# Reshaping a minibinder, side chain by side chain

A lone arginine stood out among the acidic and hydrophobic residues at one site on the target, a CTP/GMP synthase operon protein from Halobacteria. A 92-residue minibinder was designed against this surface. All structures and binding outcomes described here were computed, and none was measured.

Target sequence: MQVIVAGADESEIADPIDAEGHDVTAIDVADGTSLADAGIENTDVYLLTEMAQATSIAVAKDHNPDVRVVVYAEGSLPEFATRQADLVIDPALLDPEAVAEELA

Starting binder: GRRYRARSQYIQMNAYGGIGKVTVTATPNPDDPNEVTVDVEKPDGYKVTADPDYNPDRKIVRVKITIEPEDDPDEDNRVELTVLMRVELEEQ

Co-folded model of the target and the binder:
Amino acid sequence: MQVIVAGADESEIADPIDAEGHDVTAIDVADGTSLADAGIENTDVYLLTEMAQATSIAVAKDHNPDVRVVVYAEGSLPEFATRQADLVIDPALLDPEAVAEELA
Amino acid sequence: GRRYRARSQYIQMNAYGGIGKVTVTATPNPDDPNEVTVDVEKPDGYKVTADPDYNPDRKIVRVKITIEPEDDPDEDNRVELTVLMRVELEEQ
């Protein structure tokens, strides 16, 4: 699968996703330009690691309405983004290696 | 292992009538390793469906959540999302 990992990725979830054999593109700040440059239009999974960047979910969906949205971040997903996320995971409740296995 | 800790995931809902949260709590059954109880707390005025799928070998529960207003169950007002939680004995 093609996966974009957005944000600081403090839990380093990009590493186990790459180890599962997926093509991972990591970006620090997700906006219209960086998402397009990362190939969001051909991406299977958009994985967000920071709740502060939750508005990027709408931008990702605008570029690729079929993209699966996964949130792996501490805190609460803002209400405006709740309708757009497919999978929401608290890092305190599941380790990044286990999440990478569940994406497959 | 005799001590299991319940795990909870919170989903924020702000659409109608004020601020509320949907809380999904998974509690393992210490007497049956293949069983997890999933409990949902919801704000008034919402219908919430929880469909758990527990993997006892990995001790991970996948819970598909559907949230919609009771008075307007139109598909356009429905939220669907999945939460994942590891439910295992906490050491100590």

The binder's sixth strand ran along the site, forming backbone hydrogen bonds with target D86, V88 and L93. Nearby, binder arginines paired with target D95, E101 and E102. Each mutant below was made from the reference, meaning the best binder so far, and compared with it. The starting design was the first reference.

## 1. I60L

Binder I60, in strand 5, rested against target L94. Following I60L, predicted binding to the target was reduced, and isoleucine stayed. The leucine touched both target L94 and E102, and binder R62 gained a backbone contact with the latter, while binder L84 lost target L87. This mixed exchange did not clearly explain the decline.

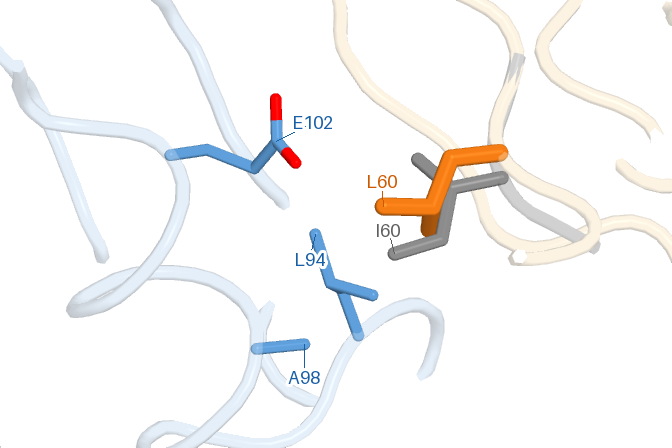
I60L beside target L94, A98 and E102, with the old side chain in gray, the new one in orange and target residues in blue. The close-ups each come from a single predicted structure, whose polar contacts are dashed; some don't hold up in repeat predictions, and the text doesn't count them.

## 2. D76L

Binder loop residue D76 made a backbone hydrogen bond with the site's arginine, target R83. In the D76L variant, the modelled interaction was essentially preserved, so the reference did not change. Leucine only grazed the arginine, suggesting that the lost bond had contributed little.

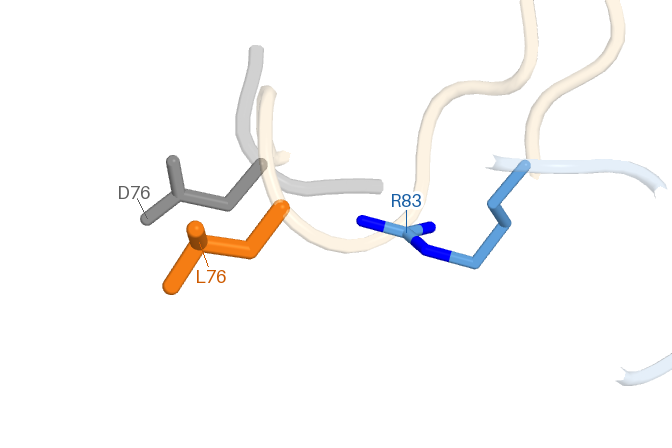
D76L shown with target R83.

## 3. V79A and R86L

In strand 6, binder V79 lay against target T82 and R83. Binder R86 bonded to the backbone of target L93, touched target L94 and formed a salt bridge with target D95. Our model suggested that V79A with R86L severely hindered recognition of the target. No reliable bound arrangement emerged, and the pair was dropped. Losing nonpolar surface and a charge pair together may have loosened both ends of the strand.

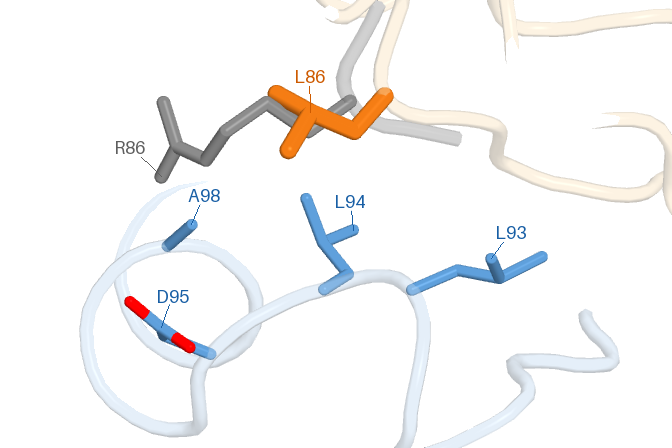
R86L near target L93, L94, D95 and A98.

## 4. L81K

Binder L81, also in strand 6, made only glancing contact with target T82, A85, D86 and V88. According to the prediction, the L81K variant bound far worse than the reference, and it was discarded. Its position on the target was uncertain. Burying a charge is costly, so lysine may have disturbed a sheltered spot in the interface or in the binder's own fold.

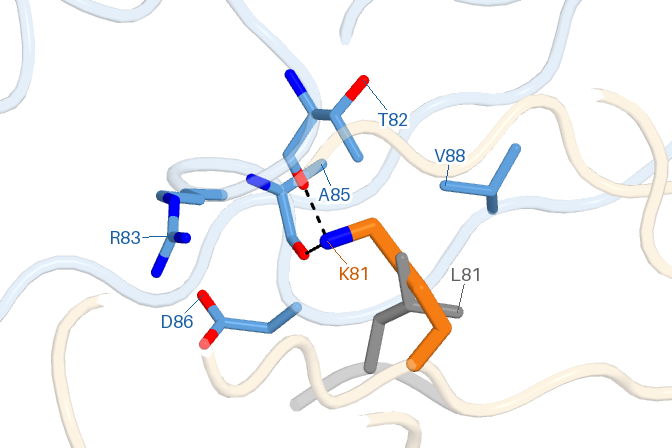
L81K among target T82, R83, A85, D86 and V88.

## 5. N14K and V83R

Binder N14, in strand 1, touched target E79, while binder V83, in strand 6, brushed target L87 and V88. Following N14K and V83R, computed binding was greatly reduced, and neither was kept. The model could not place this mutant with confidence. Arginine beside two hydrophobic residues was a plausible cause, but the lysine could not be ruled out.

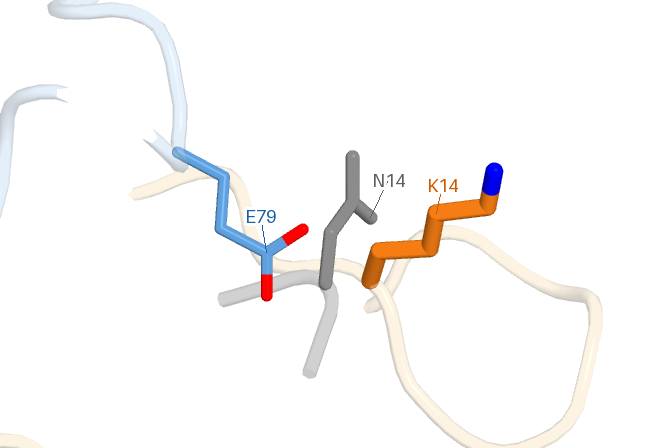
N14K shown with target E79.

## 6. D76W

This substitution put a large aromatic ring in place of the binder aspartate that bonded with target R83. In the D76W variant, the predicted interaction remained about the same, and the reference stood. Like leucine, tryptophan hardly reached the arginine, so its extra surface apparently went unused.

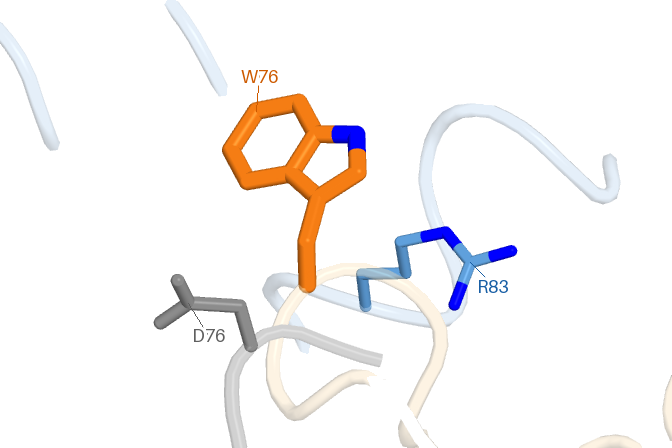
D76W beside target R83.

## 7. N14E and D76E

Glutamate replaced both binder N14, which touched target E79, and binder D76, the partner of target R83. Our model suggested that the pair had no clear effect on recognition, and it was not adopted. Binder E76 retained the backbone hydrogen bond. Binder E14 still lay against target E79 despite their like charges, perhaps because surrounding water softened the repulsion.

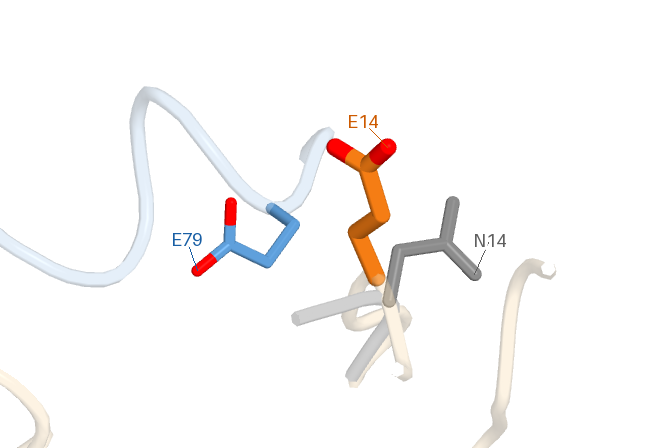
N14E next to target E79.

## 8. A15R and T82W

Binder A15, in strand 1, scarcely touched target E79. Binder T82, in strand 6, paired its backbone with target D86 and V88 and leaned on target L87. According to the prediction, the variant with A15R and T82W bound much like the reference, which was retained.

Tryptophan kept the threonine's contacts, probably because strand pairing relies on main-chain atoms. Binder R15 gained a backbone hydrogen bond with target E79, which binder M13 now touched too, while binder D76 lost its bond with target R83.

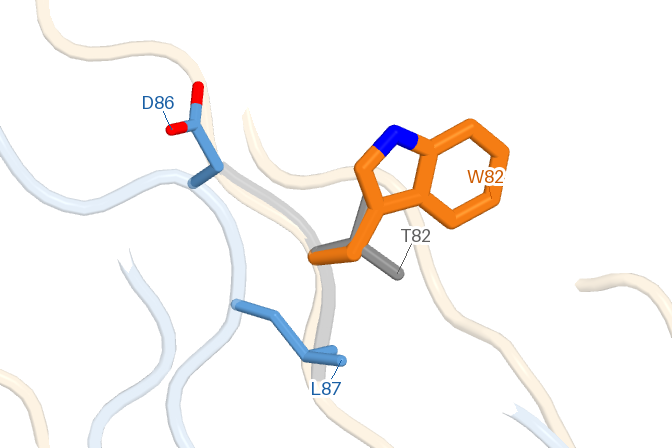
Binder substitution T82W with target D86 and L87.

## 9. A15K

Binder A15, at the fringe of target E79, was next changed alone. Following A15K, predicted binding was essentially unaltered, and alanine stayed. Binder M13 again met target E79, but the lysine found no lasting partner. Placing an opposite charge nearby was apparently not enough to create a salt bridge.

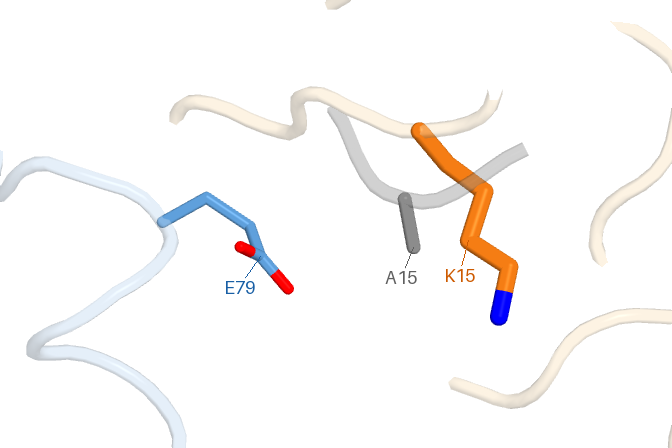
A15K shown with target E79.

## 10. R58K and V83L

Binder loop residue R58 formed salt bridges with target E101 and E102 and bonded to the backbone of target A98. Binder V83 only skimmed target L87 and V88. In the variant with R58K and V83L, the modelled interaction was strengthened, and this mutant became the reference.

The lysine kept only the bridge to target E102, while the longer leucine settled against target V88. Strand 1 also engaged: binder Q9 bonded to the backbone of target V88, binder Y10 bonded to target S76, and binder I11 met target T82. Binder D76 lost its bond. Better hydrophobic packing and the strand 1 contacts may have outweighed the losses, although neither substitution was tested alone.

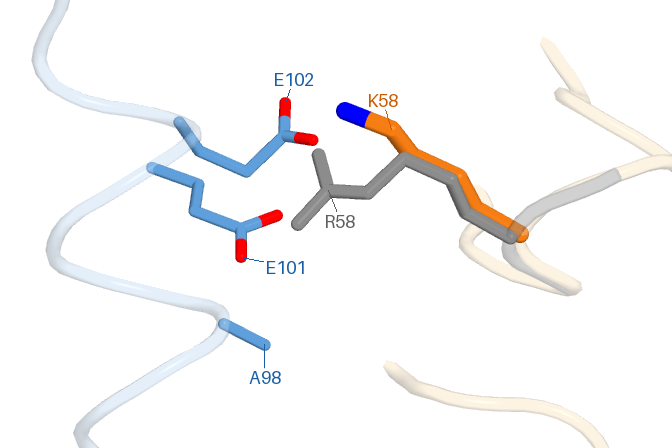
R58K near target A98, E101 and E102.

## 11. E80D and R86A

Binder E80, in strand 6, made marginal contact with target A85, whereas binder R86 engaged target L93, L94 and D95. Our model suggested that E80D with R86A hindered recognition, and both were set aside.

Aspartate remained marginal. Alanine kept the backbone bond but lost the packing and the salt bridge, and binder I11 and L83 lost their contacts with target T82 and V88, respectively. The missing arginine side chain seemed the likelier cause, though the two substitutions were not separated.

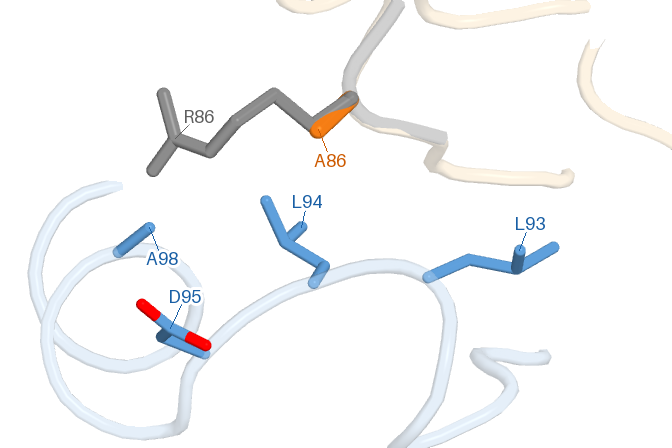
R86A with target L93, L94, D95 and A98.

## 12. V79W

Binder V79 sat against target T82 and R83. According to the prediction, the V79W variant bound about as well as the reference, so valine remained. Tryptophan still touched the arginine and hydrogen-bonded to target T82. Binder Q12 gained contacts with target L77 and P78, as did binder L81 with target V88, but binder Y10 lost its bond to target S76. There seemed to be room for bulk here, without a net reward.

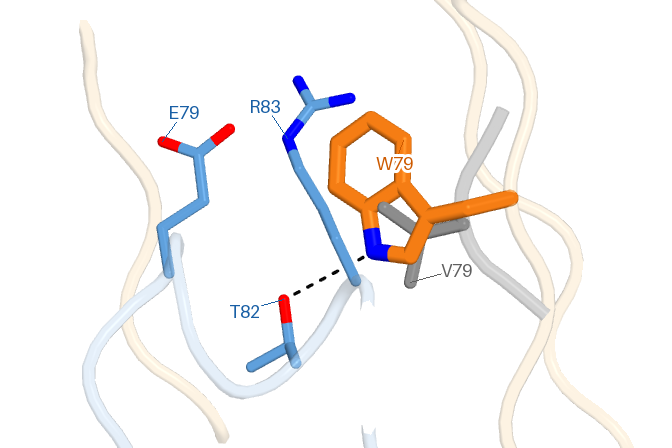
V79W among target E79, T82 and R83.

## 13. Q9F

Binder Q9, in strand 1, hydrogen-bonded to the backbone of target V88. Following Q9F, computed binding was reduced, and glutamine was kept. The ring, unable to make that bond, rested on target L93 instead. Binder Y10, I11 and Q12 all lost contacts, and new backbone bonds from binder D76 and L84 apparently did not compensate.

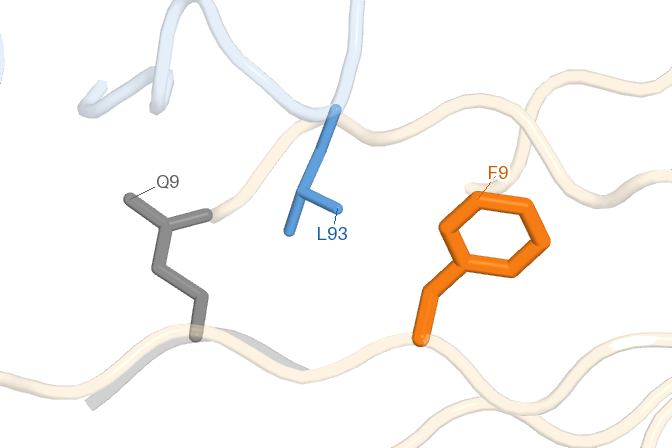
Q9F beside target L93, with the old binder laid onto the new pose.

## 14. E80D and L84V

Binder E80 lightly touched target A85, while binder L84, in strand 6, nestled among target L87, I89, L94 and E102. In the variant with E80D and L84V, the predicted interaction was greatly weakened, and the mutant was rejected. No dependable complex was obtained. Valine may have been too short for this largely hydrophobic patch, although E80D, present in two unfavorable pairs, could also have contributed.

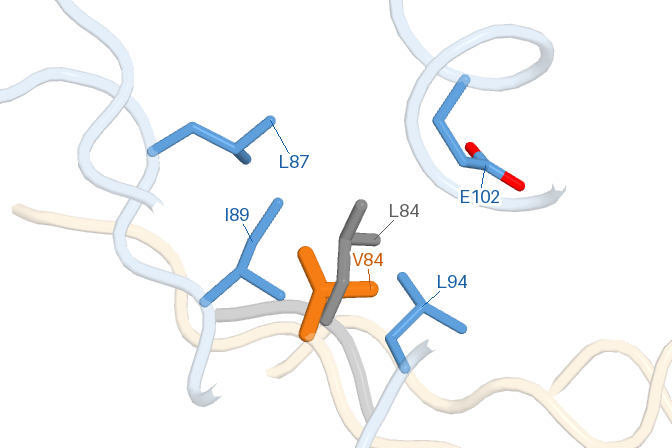
L84V with target L87, I89, L94 and E102.

## 15. Y10E

Binder Y10, in strand 1, lay against target S76 and hydrogen-bonded to it. Our model suggested that Y10E enhanced recognition of the target, making this mutant the new reference.

Glutamate kept the hydrogen bond without the ring's packing. Binder Q12 and D76 gained backbone hydrogen bonds with target T82 and R83, respectively. Binder I19 replaced binder N14 against target E79, and binder I11 left target T82. A slimmer hydrogen-bond acceptor may have let this edge of the binder settle more comfortably.

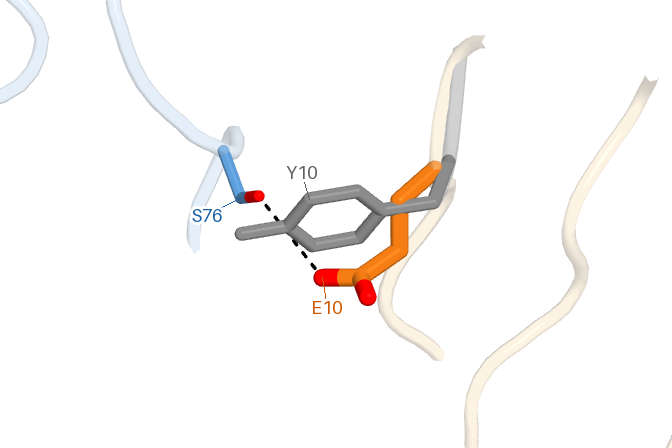
Y10E next to target S76.

## 16. K58G and I60T

Binder K58 formed a salt bridge with target E102, and binder I60 now touched both target L94 and E102. According to the prediction, the variant with K58G and I60T bound far worse than the reference, and it went no further. Its placement was too uncertain to read contacts from. Glycine removed a charge and threonine made a hydrophobic position smaller and more polar, so either could have undermined this end of the interface.

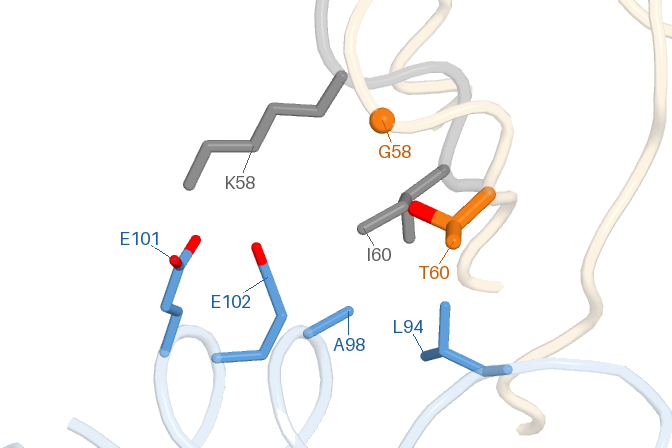
I60T and K58G near target L94, A98, E101 and E102, with the variant laid onto the earlier design's pose.

## 17. Q9V

A small, branched side chain replaced binder Q9, whose amide bonded to the backbone of target V88. Following Q9V, predicted binding was reduced, leaving the reference in place. Valine made only faint contact with target V88 and L93. Binder Q12 traded target E79 and T82 for target L77 and P78, binder I19 lost target E79, and binder I11 regained target T82. As with phenylalanine, the missing hydrogen bond was a likely cause.

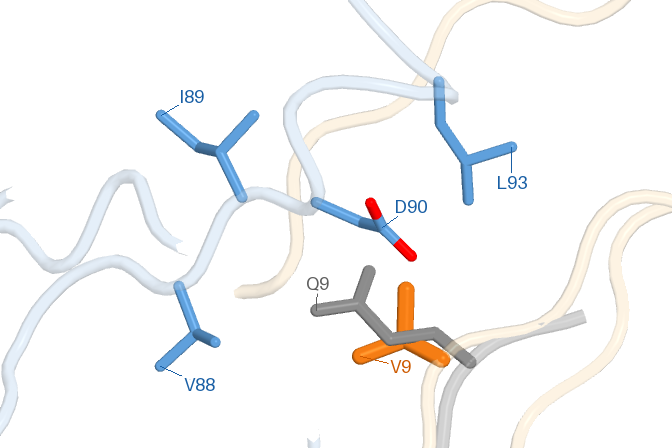
Q9V with target V88, I89, D90 and L93.

## 18. D57N and V63I

Neither binder D57, in a loop, nor binder V63, in strand 5, had a persistent contact with the target. In the variant with D57N and V63I, the modelled interaction was strengthened, and both were carried forward. Neither new residue engaged the target steadily, so contacts did not explain the gain. Removing a negative charge may have suited the acidic target, or isoleucine may have steadied the binder's fold.

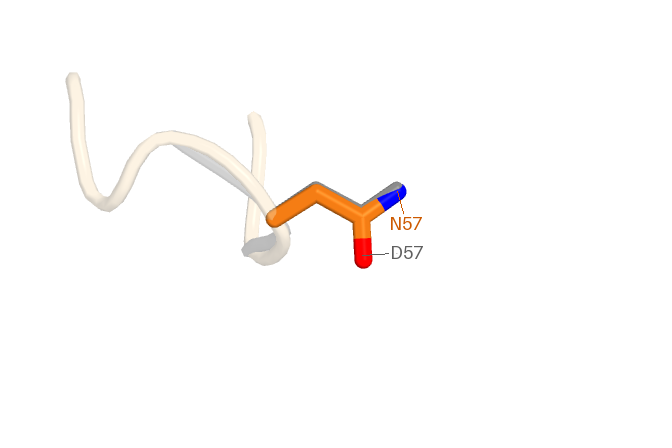
D57N, with no target residue close enough to be drawn.

## The resulting design

The best design carried Y10E, D57N, R58K, V63I and V83L. It was predicted to bind far better than the starting design, and its interface was modelled with confidence.

Final binder: GRRYRARSQEIQMNAYGGIGKVTVTATPNPDDPNEVTVDVEKPDGYKVTADPDYNPNKKIVRIKITIEPEDDPDEDNRVELTLLMRVELEEQ

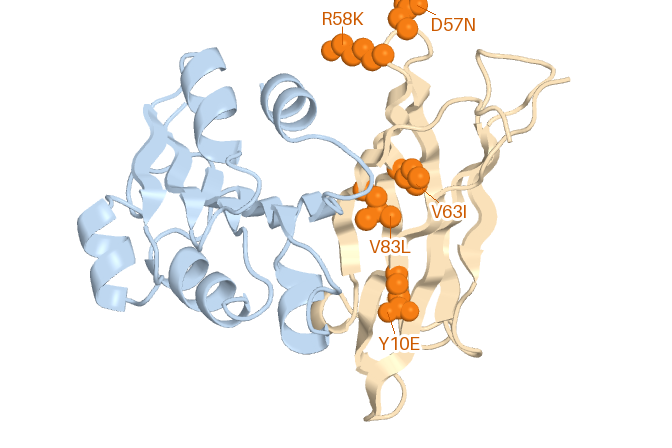
The whole final complex, with the target in pale blue, the binder in pale orange and side chains that differ from the start as orange spheres.

## What this target wanted from a binder

The predictions favored a binder strand paired with the backbone of target D86, V88 and L93 and surrounded by hydrophobic side chains. In the best design, binder L83 covered target V88, binder L84 met target I89 and L94, and binder I60 shared that last partner. Positive side chains at binder positions 58, 62 and 86 matched target E102 and D95. Much of this evidence came from paired substitutions, and binder R62 was never varied.

On binder strand 1, the predictions preferred polar hydrogen-bonding residues: glutamine at position 9 for the backbone of target V88, and glutamate over tyrosine at position 10 for target S76. Binder positions 15 and 76 tolerated several side chains, and binder positions 79 and 82 accepted tryptophan without evident benefit.

The binder changes that the predictions disfavored were lysine at position 81, leucine at 60 and nonpolar residues at 9. They also argued against combinations that shortened L84, put arginine at 83, or stripped the positive charge from position 58 or 86.